# Changes along a minibinder's interface with ribosomal protein uL22

The starting design was a 74-residue minibinder that laid two helices and their connecting loop against a largely helical face of the target, large ribosomal subunit protein uL22 from Planctomycetota.

Target sequence: MSRFESKVRYHRGSPRKARLIADLVRGKSVDQALNLLTFSPKRAADNVRKALAAAIADAEQFEADVTKLVVSLSTVDEGPTMKRFQPKDRGRAHPIMKRSSHITIGVEERSAGRKRGSR

Starting binder: DERFKRAIQSFSLRELRVMIRLKERMREKNRNDPDKVRKIERLLRITIPRYNEVKAENGGGGDDDDDDHHHHHQ

Binder helix 1 covered target Thr38 and Phe39, and the loop reached target Arg49. Helix 2 ran from there past target Ala53 and Ile56 to target Asp31, Val66 and Thr67. All structures and binding changes described here were computed, with none measured in the laboratory. Each step changed several binder residues in the incumbent, the best design up to that point.

## Helix 2 and its flanking helices

Step 1 changed arginine 3 to tryptophan and phenylalanine 4 to methionine, both on target Phe39; glutamate 15 to glutamine, at a salt bridge with target Arg49; and valine 18 to isoleucine, on target Ala53 and Ile56. The modelled interface deteriorated. The helix 1 contacts survived, but binder Gln15 only grazed the target, suggesting that the lost charge pair contributed.

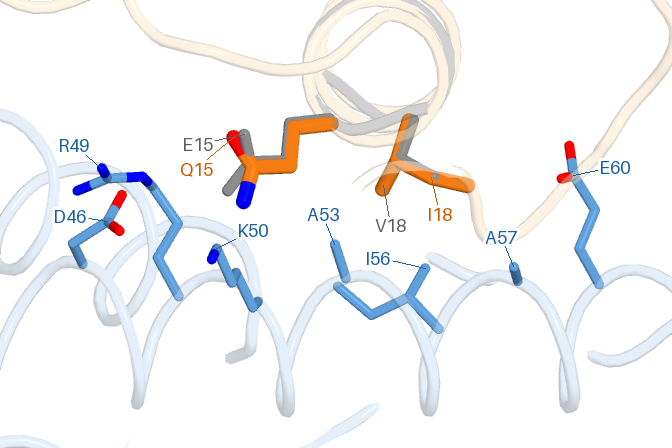
Valine 18 to isoleucine and glutamate 15 to glutamine, with old side chains gray, new ones orange, and target residues, including Arg49 and Ile56, blue. Dashes in these pictures mark polar contacts in a single prediction; the discussion ignores those that don't recur across predictions.

Step 2 changed methionine 19 to tyrosine, methionine 26 to leucine, aspartate 35 to alanine and arginine 42 to serine. Binder Met19 had brushed target Thr38, Met26 had rested on target Asp31 and Thr67, and the other two lay off the interface. The calculation favored this variant, which became the incumbent. Binder Leu26 kept the same partners, Tyr19 remained peripheral, and Arg14 gained target Ala57. These small shifts singled out no cause.

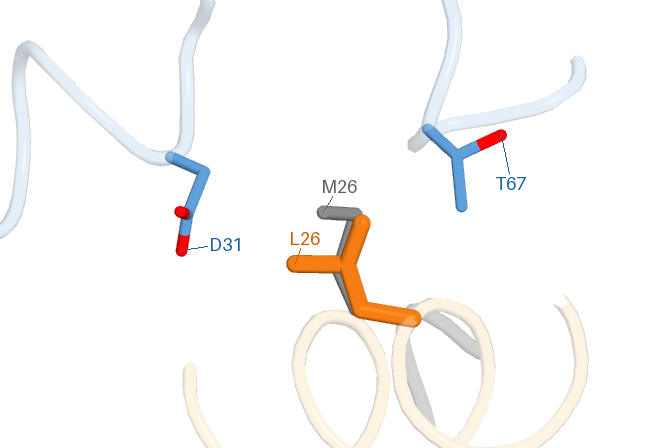
Methionine 26 to leucine beside target Asp31 and Thr67.

Step 3 changed arginine 14 to histidine, on target Ala54 and Ala57; glutamate 15 to glutamine, at target Arg49; arginine 17 to methionine, outside the interface; and leucine 22 to methionine, on target Val30, Asp31 and Val66. Binding was predicted to weaken greatly. Binder His14 and Gln15 made only faint contact, and Met22 traded target Val66 for Leu34. Looser packing probably compounded the missing salt bridge.

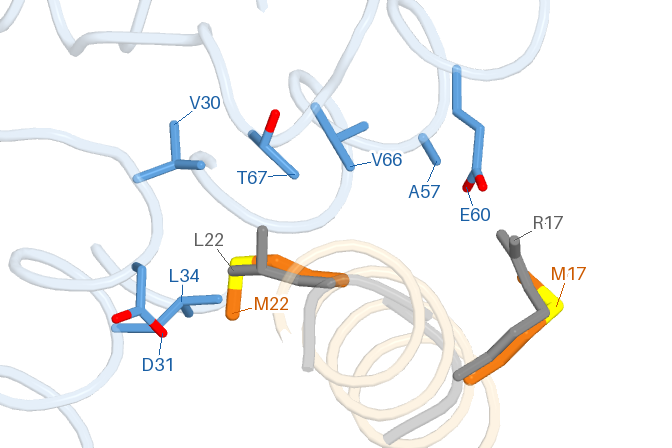
Leucine 22 to methionine and arginine 17 to methionine, with target Val30, Leu34, Glu60 and Val66.

Step 4 changed asparagine 30 to tyrosine, arginine 45 to tyrosine and tyrosine 51 to arginine, none in sustained contact with the target. The modelled interface was essentially unchanged, and the incumbent stayed. The replacements also found no partners, which probably explained the indifference.

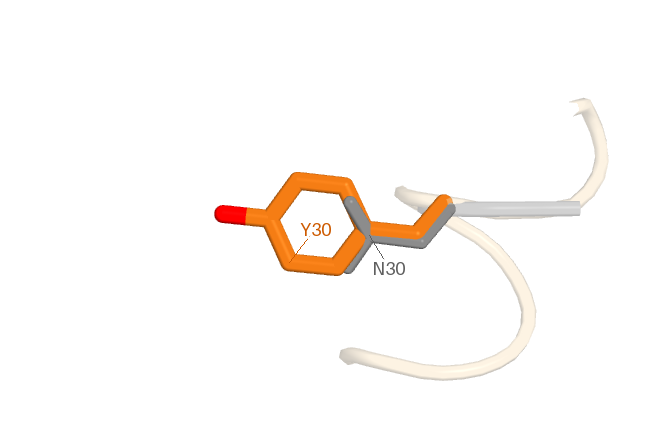
Asparagine 30 to tyrosine, with no target residue near enough to draw.

## The surface around target Phe39 and Arg49

Step 5 changed arginine 3 to glutamate, phenylalanine 11 to leucine, asparagine 58 to glutamine and histidine 71 to aspartate. Binder Arg3 had skimmed target Phe39, Phe11 had lain against target Thr38 and Arg49, and the others had no regular partners. The set was predicted to destabilize the complex. Binder Glu3 settled on target Phe39, but Leu11 and Phe4 both lacked packing with target Thr38, perhaps because the broad ring at position 11 had supported this region.

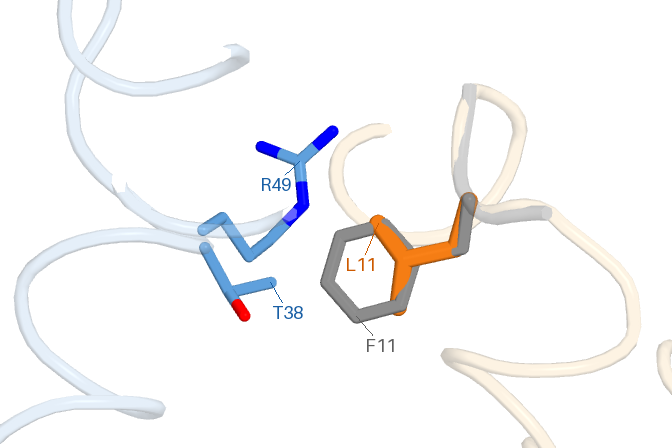
Phenylalanine 11 to leucine beside target Thr38 and Arg49.

Step 6 again changed arginine 3 to glutamate, at the edge of target Phe39, now with aspartate 1 to serine and histidine 72 to proline, both off the interface. The modelled interface improved, and all three changes were carried forward. Binder Glu3 rested against target Phe39, and Lys29 regained packing with target Thr67. No change was isolated, but Glu3 now seemed an unlikely cause of the setback in step 5.

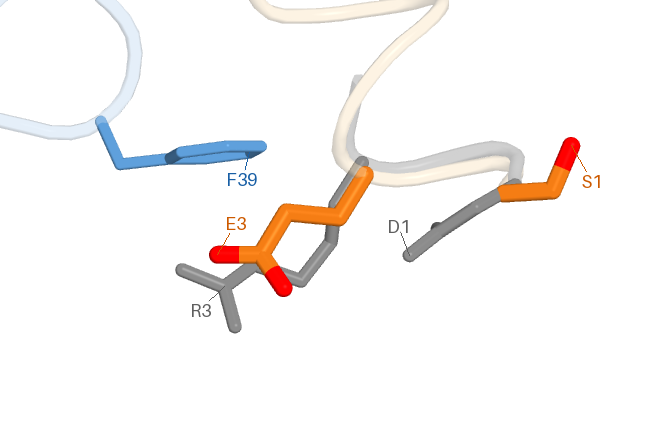
Arginine 3 to glutamate and aspartate 1 to serine, with target Phe39.

Step 7 changed phenylalanine 11 to tyrosine and glutamate 15 to methionine, both at target Arg49, and arginine 21 to leucine, at a salt bridge with target Glu60. The combination was disfavored by the calculation. Binder Tyr11 hydrogen-bonded to target Thr38 and Arg49, but Met15 and Leu21 offered only packing. The new bonds apparently did not compensate for the lost charge pairs.

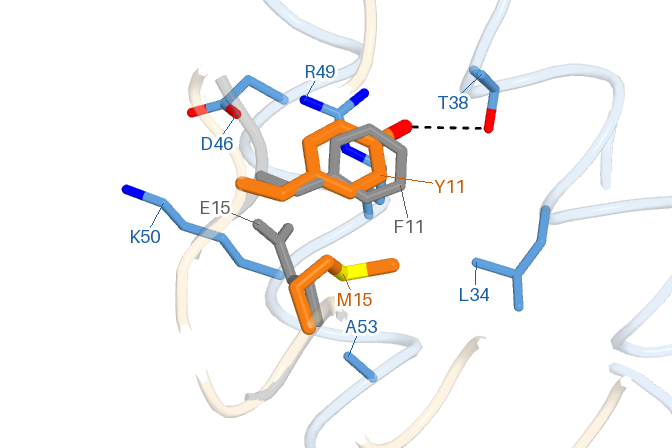
Glutamate 15 to methionine and phenylalanine 11 to tyrosine near target Thr38, Arg49 and Ala53.

Step 8 changed glutamate 3 to tyrosine, on target Phe39; glutamate 15 to valine, at target Arg49 and the Lys50 backbone; and tyrosine 19 to leucine, loosely beside target Asn35 and Thr38. Predicted binding weakened. Binder Tyr3 and Leu19 made slight contact. Val15 met target Arg49 and Ala53 but could supply neither the salt bridge nor the backbone hydrogen bond, a likely cost.

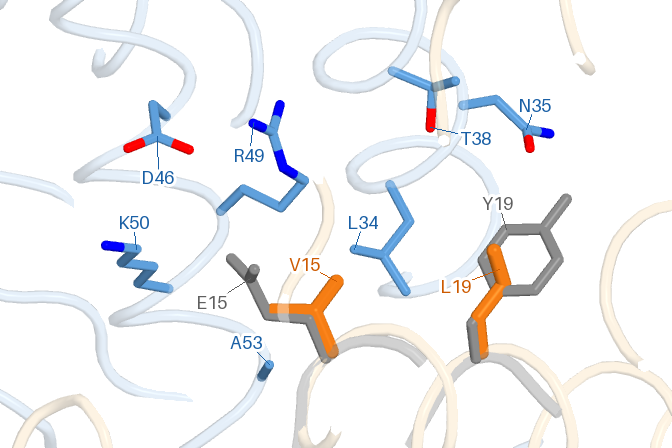
Glutamate 15 to valine and tyrosine 19 to leucine near target Leu34, Arg49 and Lys50.

## The span from target Thr38 to Thr67

Step 9 changed phenylalanine 11 to alanine, valine 18 to isoleucine, leucine 22 to methionine and leucine 26 to lysine. The old residues had formed a nonpolar strip across target Thr38, Ile56, Val66 and Thr67. The modelled interface deteriorated severely. The binder could not be placed reliably, so contacts offered no explanation.

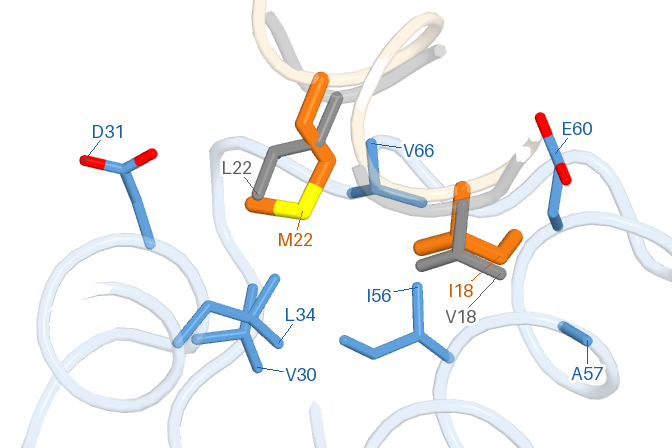
Leucine 22 to methionine and valine 18 to isoleucine, with target Val30, Ile56 and Val66.

Step 10 changed alanine 7 to glutamate and phenylalanine 11 to asparagine, both on target Thr38; arginine 25 to isoleucine, on target Val66; and leucine 26 to lysine, on target Asp31 and Thr67. The calculation strongly disfavored them. Binder Lys26 formed a salt bridge with target Asp31, and Asn11 a hydrogen bond with target Arg49. However, Glu7 sat loosely and Val18 lost target Ala53 and Ala57, so lost packing plausibly outweighed the polar gains.

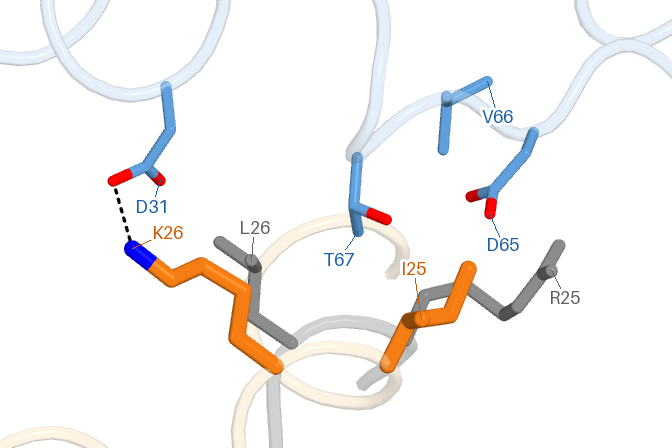
Arginine 25 to isoleucine and leucine 26 to lysine beside target Asp31, Val66 and Thr67.

Step 11 changed glutamate 3 to isoleucine and phenylalanine 4 to leucine, both on target Phe39; glutamate 15 to leucine, at target Arg49; and lysine 29 to tyrosine, at a hydrogen bond with target Thr67. Together they were predicted to destabilize the complex greatly. No dependable arrangement emerged, leaving the cause uncertain, although leucine could not have replaced the charge of binder Glu15.

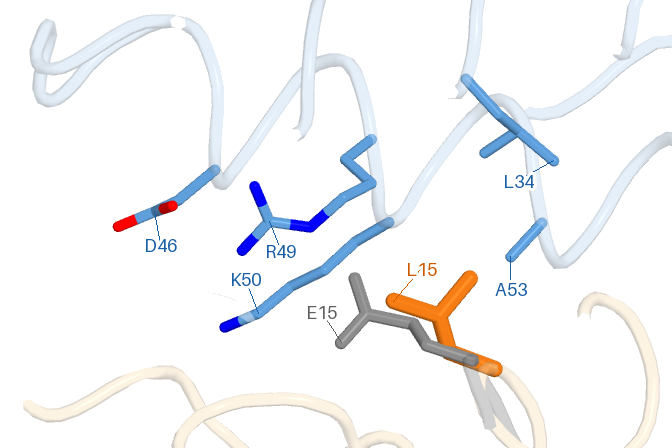
Glutamate 15 to leucine, with target Arg49, Lys50 and Ala53.

Step 12 changed phenylalanine 4 to tryptophan and phenylalanine 11 to asparagine, both on target Thr38, and histidine 71 to threonine, off the interface. Weaker binding was predicted. Binder Trp4 retained target Thr38 and Phe39, whereas Asn11 only hydrogen-bonded to target Arg49, again pointing to the missing ring in the loop.

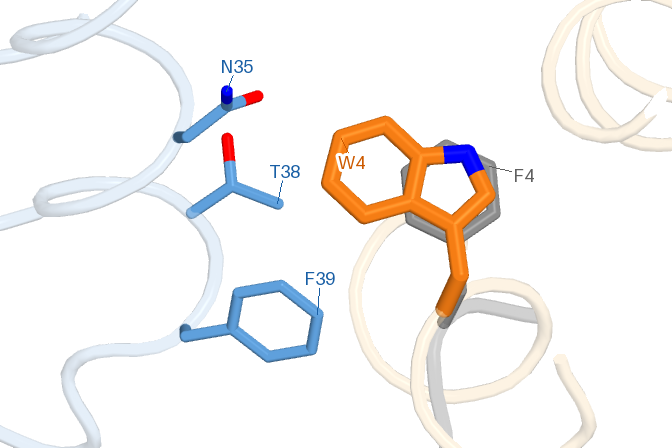
Phenylalanine 4 to tryptophan beside target Asn35, Thr38 and Phe39.

## The loop and the middle of helix 2

Step 13 changed phenylalanine 11 to tryptophan and glutamate 15 to lysine, both at target Arg49, and leucine 22 to tyrosine, on target Val30, Asp31 and Val66. The variant was heavily disfavored by the calculation. Its placement was uncertain, so repulsion from target Arg49 and crowding by the larger rings remained conjectures.

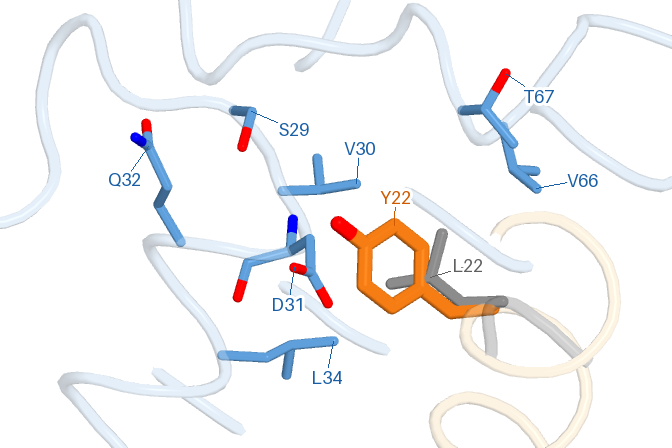
Leucine 22 to tyrosine near target Val30, Asp31 and Val66, with the variant laid onto the earlier design's pose.

Step 14 changed phenylalanine 11 to methionine, valine 18 to leucine, lysine 23 to serine and arginine 25 to lysine. Their respective partners had included target Thr38, Ile56, Asp31 and Val66. Predicted binding fell sharply. No trustworthy geometry was available to explain this, though losing the ring and binder Lys23's salt bridge may have contributed.

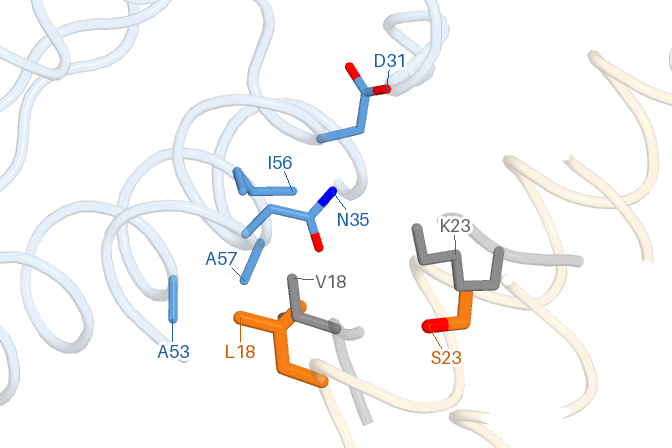
Valine 18 to leucine and lysine 23 to serine, with target Asp31, Ala53 and Ile56.

Step 15 changed glutamate 3 to arginine, on target Phe39; arginine 14 to phenylalanine, on target Ala54; and tyrosine 19 to methionine, loosely beside target Asn35 and Thr38. The calculation showed no clear preference, and the incumbent was retained. Binder Arg3 kept target Phe39, Met19 stayed marginal, and Phe14 spread over target Ala53, Ala54 and Ala57, a nonpolar patch that seemed to accommodate a ring.

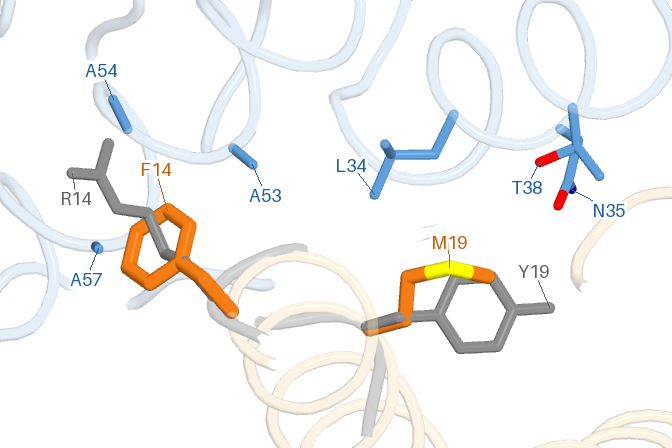
Arginine 14 to phenylalanine and tyrosine 19 to methionine near target Thr38, Ala54 and Ala57.

Step 16 changed phenylalanine 11 to aspartate, on target Thr38 and Arg49; tyrosine 19 to aspartate, at the rim near target Asn35; and leucine 22 to methionine, on target Val30, Asp31 and Val66. The modelled interface deteriorated greatly. The binder shifted position, with Asp11 disengaged, Asp19 paired with target Arg49, and Met22 on target Leu34, Ile56 and Val66. Losing the ring while adding a competing acid may have driven the rearrangement.

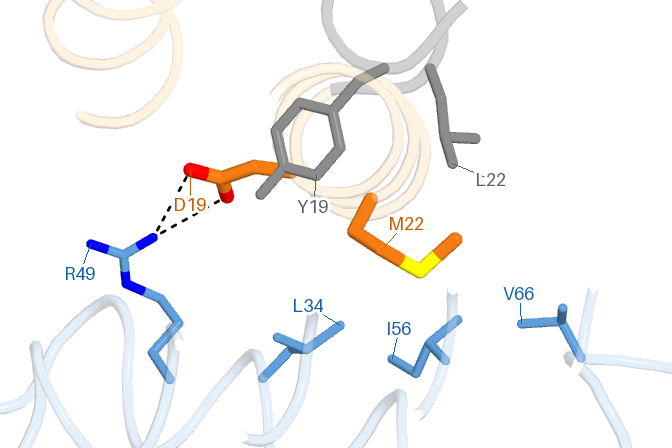
Leucine 22 to methionine and tyrosine 19 to aspartate near target Leu34, Arg49, Ile56 and Val66, with the old binder laid onto the new pose.

## The whole interface

The best design was that of step 6, which also carried the changes from step 2. Its interface was confidently predicted, and the calculation favored it far above the start.

Final binder: SEEFKRAIQSFSLRELRVYIRLKERLREKNRNDPAKVRKIESLLRITIPRYNEVKAENGGGGDDDDDDHHHPHQ

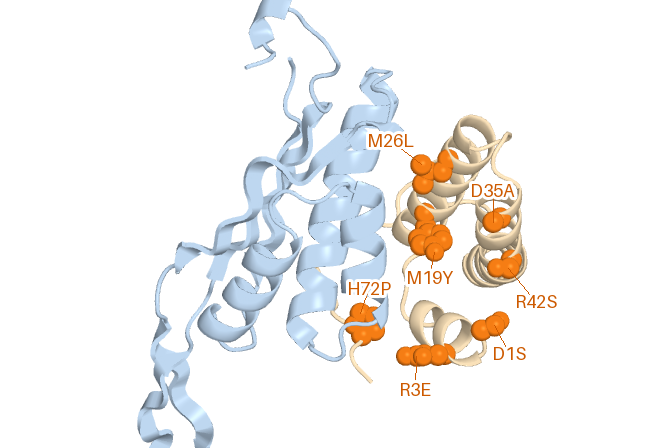
The final complex, with the target pale blue, the binder pale orange and side chains differing from the start as orange spheres.

Because changes always came in groups, preferences at single positions remained inferences. The predictions favored a binder with phenylalanine at 11 against target Thr38 and Arg49, and glutamate at 15 engaging target Arg49 and the Lys50 backbone. They also favored nonpolar packing from binder Phe4 and Ala7 on target Thr38 and Phe39, Val18 around target Ile56, Leu22 on target Val30 and Val66, and Leu26 by target Thr67. Alongside, basic binder residues at 21 and 23 paired with target Glu60 and Asp31, and binder Lys29 hydrogen-bonded to target Thr67.

Binder positions 3, 14 and 19 and the tested parts of helix 3 tolerated some variation. The predictions argued against replacing Phe11, even with another aromatic residue, neutralizing or reversing Glu15, enlarging Val18, exchanging Leu22 for methionine or tyrosine, and placing charges at 7 or 26.